# Nanobody edits against a Streptomyces NIPSNAP family protein

Target, a NIPSNAP family protein from Streptomyces: MITCVIDYTIDPAKIDAFEEFARRWIDLVNRHGGTHHGYYLPGEGASDKALALFSFPDLASYERYRMLFGQDPEFIAADAVRDDSSCVIRYERTFMRPLLPSDPQDSR

Starting nanobody, numbered sequentially along the chain: EVQLVESGGGLVQPGGSLRLSCAASGRTSGVERMGWYRQAPGKGRELVAGIIVNIDELGYADSVKGRFTISRDNAKNTLYLQMNSLRPEDTAVYYCAFFSNEIYDYNGGDKDYWGQGTLVTVSS

Here is the predicted structure of the unmutated complex.
Amino acid sequence: MITCVIDYTIDPAKIDAFEEFARRWIDLVNRHGGTHHGYYLPGEGASDKALALFSFPDLASYERYRMLFGQDPEFIAADAVRDDSSCVIRYERTFMRPLLPSDPQDSR
Amino acid sequence: EVQLVESGGGLVQPGGSLRLSCAASGRTSGVERMGWYRQAPGKGRELVAGIIVNIDELGYADSVKGRFTISRDNAKNTLYLQMNSLRPEDTAVYYCAFFSNEIYDYNGGDKDYWGQGTLVTVSS
Repeated sequence: MITCVIDYTIDPAKIDAFEEFARRWIDLVNRHGGTHHGYYLPGEGASDKALALFSFPDLASYERYRMLFGQDPEFIAADAVRDDSSCVIRYERTFMRPLLPSDPQDSR
Repeated sequence: EVQLVESGGGLVQPGGSLRLSCAASGRTSGVERMGWYRQAPGKGRELVAGIIVNIDELGYADSVKGRFTISRDNAKNTLYLQMNSLRPEDTAVYYCAFFSNEIYDYNGGDKDYWGQGTLVTVSS
């Protein structure tokens, strides 16, 4: 299992567009072989930083998801929300090996 | 900057083997993902085999599993693809690619580095 970590620099004046982009992307990852762990938006501190985390079973499943970029109408529409608003200034992608809770029933 | 040069392509009969090499030069410290991709005539580019560098995770297309092996030699800055049991449907231009973890900068877009490609033809 691999986790994709996206470190965003966003335009704070366009947070509503960024949130719409994020909602669409959560759904796209979840429907195309991944598991989305959520977007994390500015709260206290820097107003222009956001984070997204999502996982795929392996690199091959990630690459199949990547093949939909620029091809699938829903991916194109989600990209248009980002690009038409210019809500994302830059982002950086990092792959990490996840260490996730294995059982949500864990006692405290 | 990273520069990539592929070699080892050619004409081979079905069932044969080839070994592709990708020599990388320049600064590779920011590269997070590398791999072999192929593009057959009239088709899009697809993953053949890849490595995520910092976690040493390998991935293969289903069509090549058990036949192809990706490897690298860090001392030589070289990525390899061993292709065994070749089939006519493996005929394509094979590209080596290295991917940076930075996606936007002043000029926009990902920092992707691609080789020129090497032709593999599998035909009797």

All structures and binding effects here were computed, and would need experiments to confirm them.

## 1. E32Q/Y104A

Judged against the starting baseline, the E32Q/Y104A candidate's predicted hold on the target was about the same. In CDR1, E32 had formed a salt bridge with target R93, which neutral Q32 only grazed. In CDR3, alanine gave up Y104's contact with target Y91. Binder D110 gained a bridge to R93, possibly compensating. Neither edit was kept.

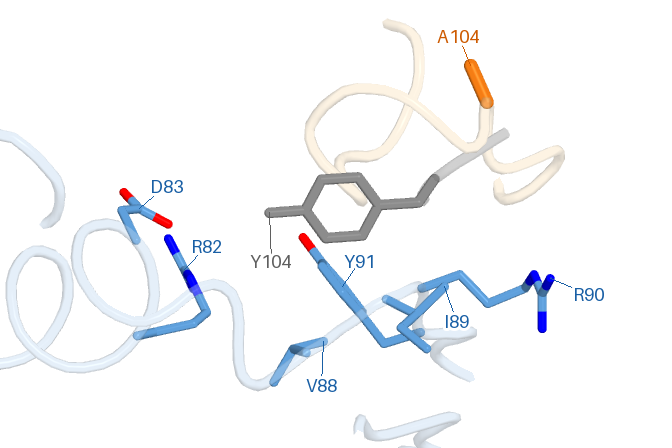
Y104A near target I89, R90 and Y91, with the old side chain gray, the new one orange and target residues blue. Only one of the repeated predictions is pictured each time, with dashes for its possible hydrogen bonds; a bond that most other predictions lack is treated as absent in the text.

## 2. I55L

Predicted affinity after I55L was essentially unchanged. This CDR2 isoleucine had rested against target I2, M96 and R97, whereas leucine met F95 and M96. One hydrophobic side chain apparently served as well as the other, and I55 stayed.

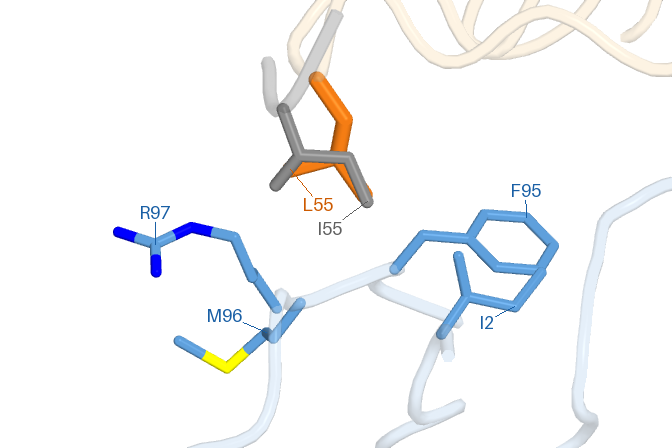
I55L beside target I2, F95, M96 and R97.

## 3. E32W

E32W in the binder weakened predicted binding and was dropped. Glutamate had paired with target R93 and lain against F95. Tryptophan removed the charge and added bulk, but the candidate could not be placed reliably, so its contacts offered no explanation.

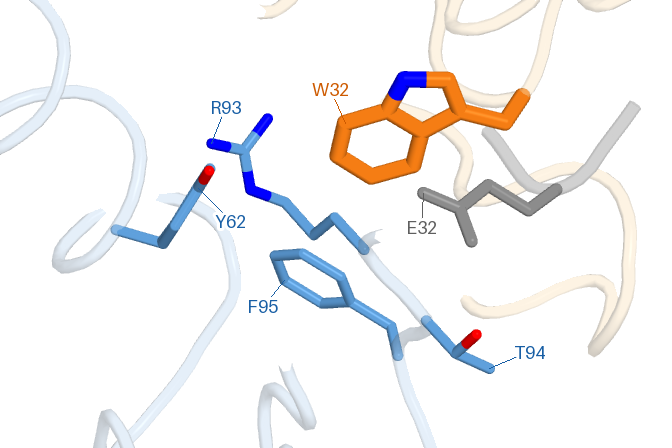
E32W near target Y62, R93 and F95.

## 4. E57Q

When E57Q was introduced into the baseline, modelled binding held steady. E57 in CDR2 had leaned on target I2, while glutamine only brushed M1, I2 and L59. The negative charge seemed to contribute little beside these nonpolar residues. The baseline stood.

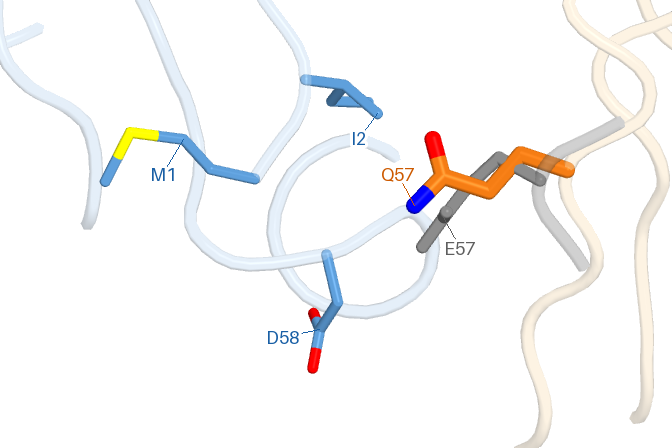
E57Q near target M1, I2 and D58.

## 5. I55F

The modelled complex suggested that I55F made little difference to binding. Phenylalanine kept the contacts with target I2, M96 and R97 and added F95, but binder N54 lost its hydrogen bond to the F95 backbone. Gain and loss may have cancelled, and I55 was retained.

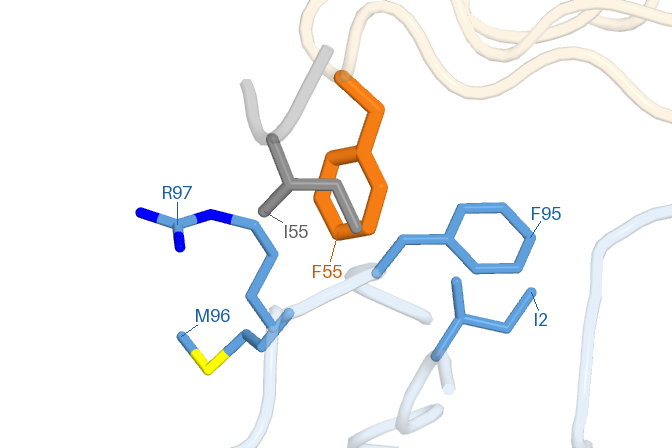
I55F beside target I2, F95, M96 and R97.

## 6. E57Y/E102D

Compared with the baseline, E57Y/E102D had a firmer predicted hold. Y57 reached target L59 as well as I2, and binder framework residue L47 also met L59, although I55 lost touch with I2. An aromatic ring plausibly suited this hydrophobic patch better than a carboxylate. In CDR3, E102 had skimmed target Y91 and E92, and the shorter D102 skimmed only Y91. This candidate did not separate the two edits, and both entered the baseline.

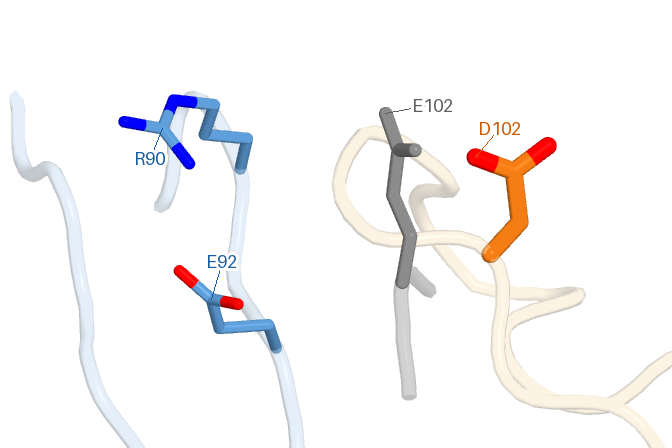
E102D near target R90 and E92.

## 7. N101K/D110E

Computed affinity after the CDR3 edits N101K/D110E improved. D110 had formed a salt bridge with target R66, and glutamate, one methylene longer, bridged both R66 and R93. N101 had lightly touched target E92 and R93, while K101 made no lasting contact in this model. Binder D102 also gained a hydrogen bond to target Y91, and binder Y104 met target V88. The extra bridge was a plausible cause, though neither edit was tested alone. Both were carried forward.

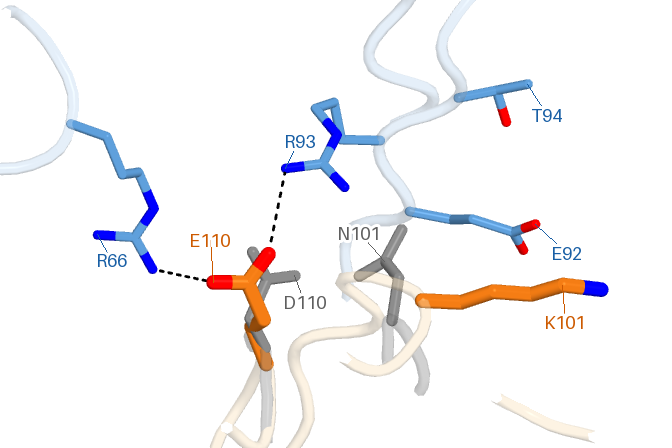
D110E and N101K with target R66, E92, R93 and T94.

## 8. Y106G

Y106G in the binder's CDR3 strengthened predicted binding and joined the baseline. Tyrosine and glycine both merely grazed target I89, so the contacts did not explain the gain. Glycine's backbone freedom may have let the loop settle more comfortably.

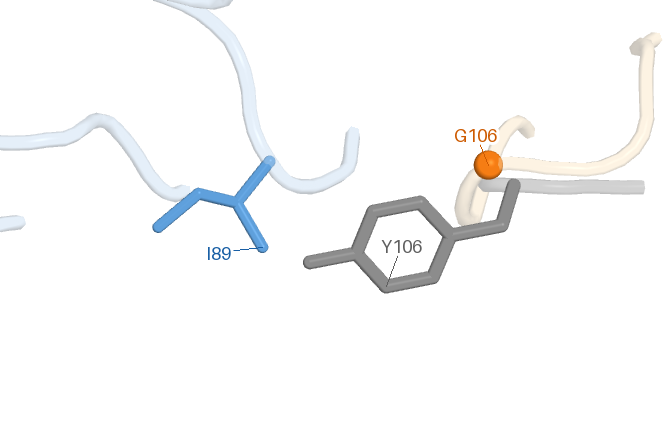
Y106G beside target I89.

## 9. I103Y

With I103Y introduced, modelled binding declined. Either side chain at this CDR3 position lay against target E92, but binder Y57 lost a hydrogen bond that it made to the target L59 backbone in the baseline. The larger ring may have shifted how the nanobody sat. I103 stayed.

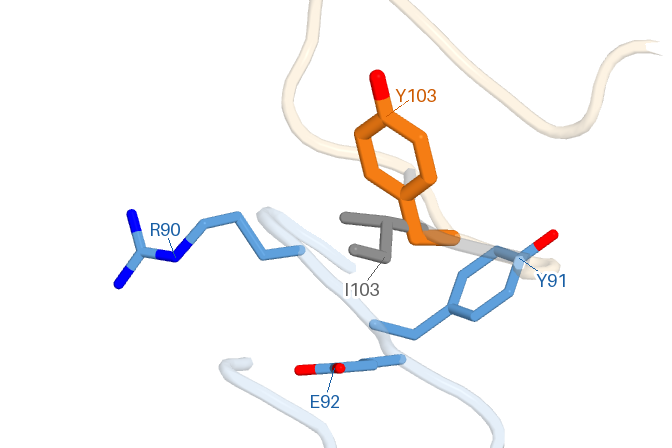
I103Y near target R90, Y91 and E92.

## 10. S29D/D105T

The model suggested that S29D/D105T left binding about where it was. Position 29 in CDR1 had no stable target contact before or after, and position 105 in CDR3 remained at the fringe of target I89 and R90. Such peripheral placement probably explained the tolerance. Neither edit was adopted.

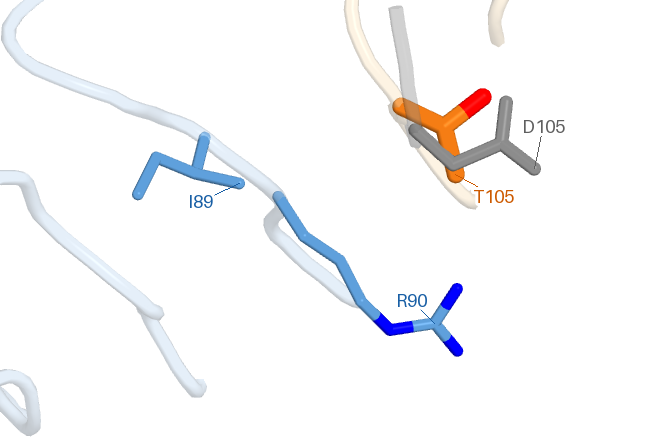
D105T near target I89 and R90.

## 11. E32Y

Against the baseline, the E32Y candidate's predicted hold was far looser. Tyrosine still touched target F95 but replaced the salt bridge to R93 with a hydrogen bond. Binder K101 also lost the close fit against target E92 that it had in the current baseline. A neutral partner appeared to be a poor substitute for a carboxylate beside this arginine, and E32 was retained.

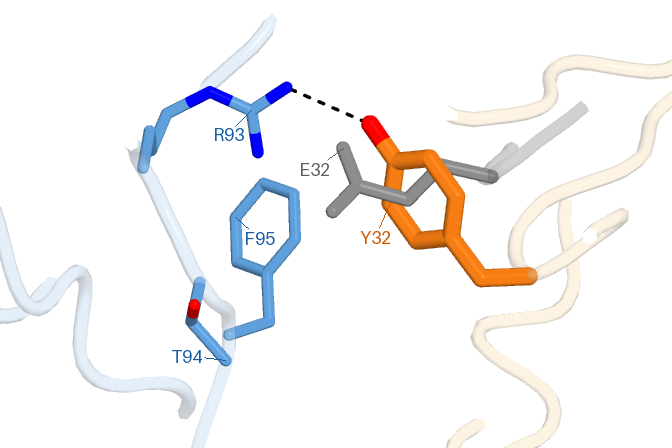
E32Y beside target R93, T94 and F95.

## 12. D102R/G106E

Predicted affinity after D102R/G106E was sharply reduced. In the baseline, D102 formed a salt bridge with target R93. Arginine preserved the hydrogen bonds to target Y91 and the R93 backbone and reached F69, but put positive charge beside target R66 and R93. E106, like glycine, hardly touched target I89. Repulsion seemed the likeliest cause, although losing glycine may also have mattered. Both edits were discarded.

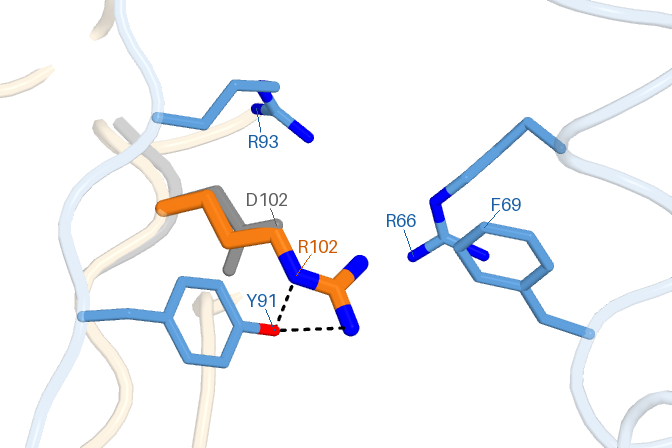
D102R among target R66, F69, Y91 and R93.

## 13. I52D/K101W

I52D/K101W greatly weakened predicted binding and was rejected. I52 in CDR2 had nestled against target I2, L59 and F95, and K101 had formed a salt bridge with target E92. The candidate had no dependable modelled position. Placing a charge in a hydrophobic patch and removing an ion pair could each have been costly, but their shares were unknown.

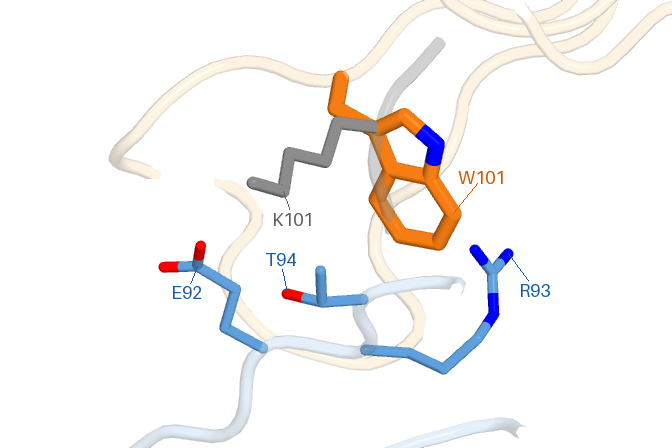
K101W, laid onto the earlier design's pose, near target E92, R93 and T94.

## 14. R33S

When R33S was introduced, computed binding declined steeply. R33 in CDR1 had paired with target E63 and lain against F95, whereas the short serine made no persistent contact. Those interactions apparently outweighed the arginine's closeness to the like charges of target R66 and R93. R33 stayed.

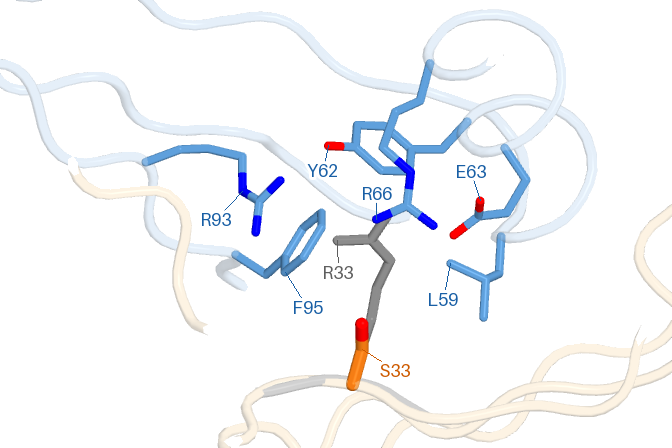
R33S with target E63, R66, R93 and F95.

## 15. E32Q/G106I

The modelled complex suggested that E32Q/G106I loosened binding greatly. Q32 traded the salt bridge with target R93 for a hydrogen bond to its backbone. Binder E110 lost its own bridge to R93, and D102 left target Y91 while gaining a bridge to R66. I106 made new contacts with target S86 and the I89 backbone.

E32Q had been tolerated in candidate 1, where binder position 110 gained a bridge to R93. That difference, the loss of glycine, or both could explain the contrast. Neither edit was kept.

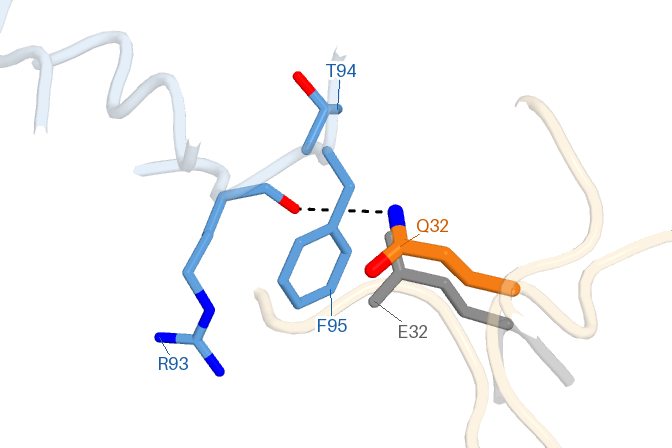
E32Q beside target R93, T94 and F95.

## 16. Y57E

Relative to the baseline, the Y57E reversion had a looser predicted hold. Glutamate still touched target I2 but lost both the contact with L59 and the hydrogen bond to its backbone. Binder Y37, L47 and N54 each lost an interaction too. This single edit supported a contribution from tyrosine in candidate 6, and Y57 remained.

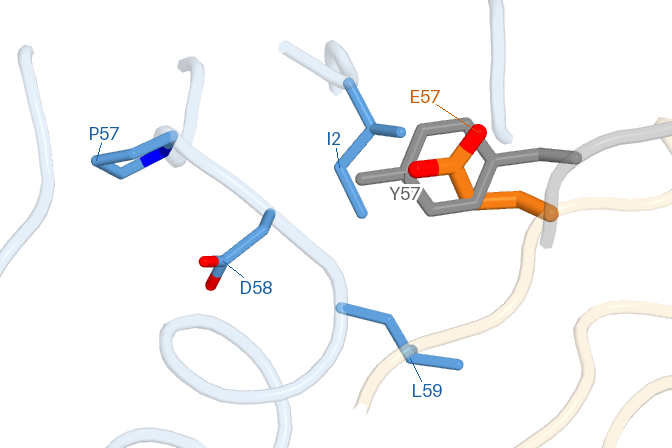
Y57E near target I2, P57, D58 and L59.

## 17. I55Y/D105Y

Expected affinity after I55Y/D105Y was reduced. Y55 added target I2 to its contacts with F95, M96 and R97, and Y105 hydrogen-bonded to target R90, which aspartate had only brushed. However, binder N54 and Y57 lost their hydrogen bonds to the target backbone at F95 and L59. Those losses may have outweighed the gains, though neither edit could be singled out. The baseline stood.

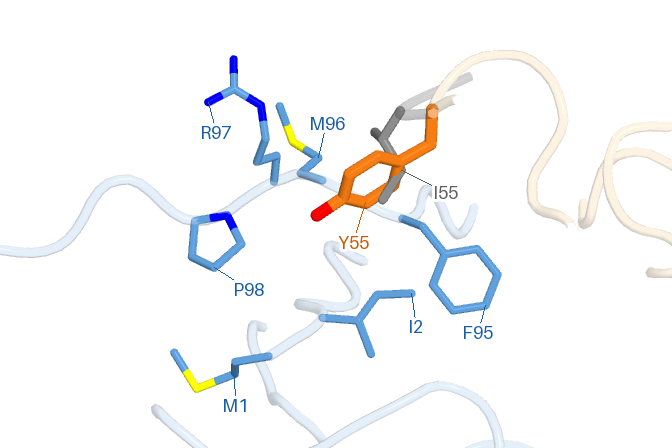
I55Y beside target I2, F95, M96 and R97.

## The resulting design

Candidate 8 was the best overall. It carried E57Y/N101K/E102D/Y106G/D110E and was predicted to bind far better than the starting nanobody, with a confidently modelled interface.

Final sequence: EVQLVESGGGLVQPGGSLRLSCAASGRTSGVERMGWYRQAPGKGRELVAGIIVNIDYLGYADSVKGRFTISRDNAKNTLYLQMNSLRPEDTAVYYCAFFSKDIYDGNGGEKDYWGQGTLVTVSS

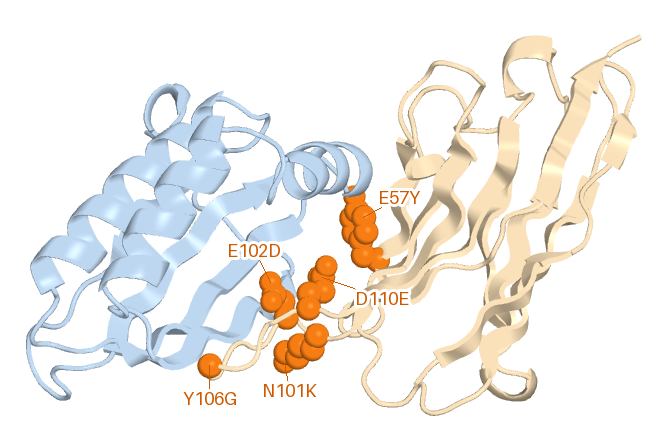
The whole final complex, with the target pale blue, the binder pale orange and side chains that differ from the start as orange spheres.

## What this target wanted from a binder

The predictions favored acidic side chains at binder positions 32, 102 and 110, all paired with target R93, with E110 also reaching R66. They favored arginine at 33, opposite target E63. Binder K101 complemented target E92, although its contribution was never isolated.

At the target's hydrophobic patch of I2, L59 and F95, the favored design placed isoleucine at 52 and tyrosine at 57, while position 55 also tolerated leucine or phenylalanine. Binder N54, Y57, D102 and Y104 hydrogen-bonded to the target backbone, and framework Y37 and L47 rested on the helix around target E63. In CDR3, isoleucine at 103 and glycine at 106 were each preferred to tyrosine.

The predictions argued against aromatic residues at 32, serine at 33 and glutamate at 57. Paired edits also cast suspicion on positive charge at 102 and negative charge at 52. Added contacts from larger side chains brought no predicted benefit when existing salt bridges or hydrogen bonds to the target backbone were lost.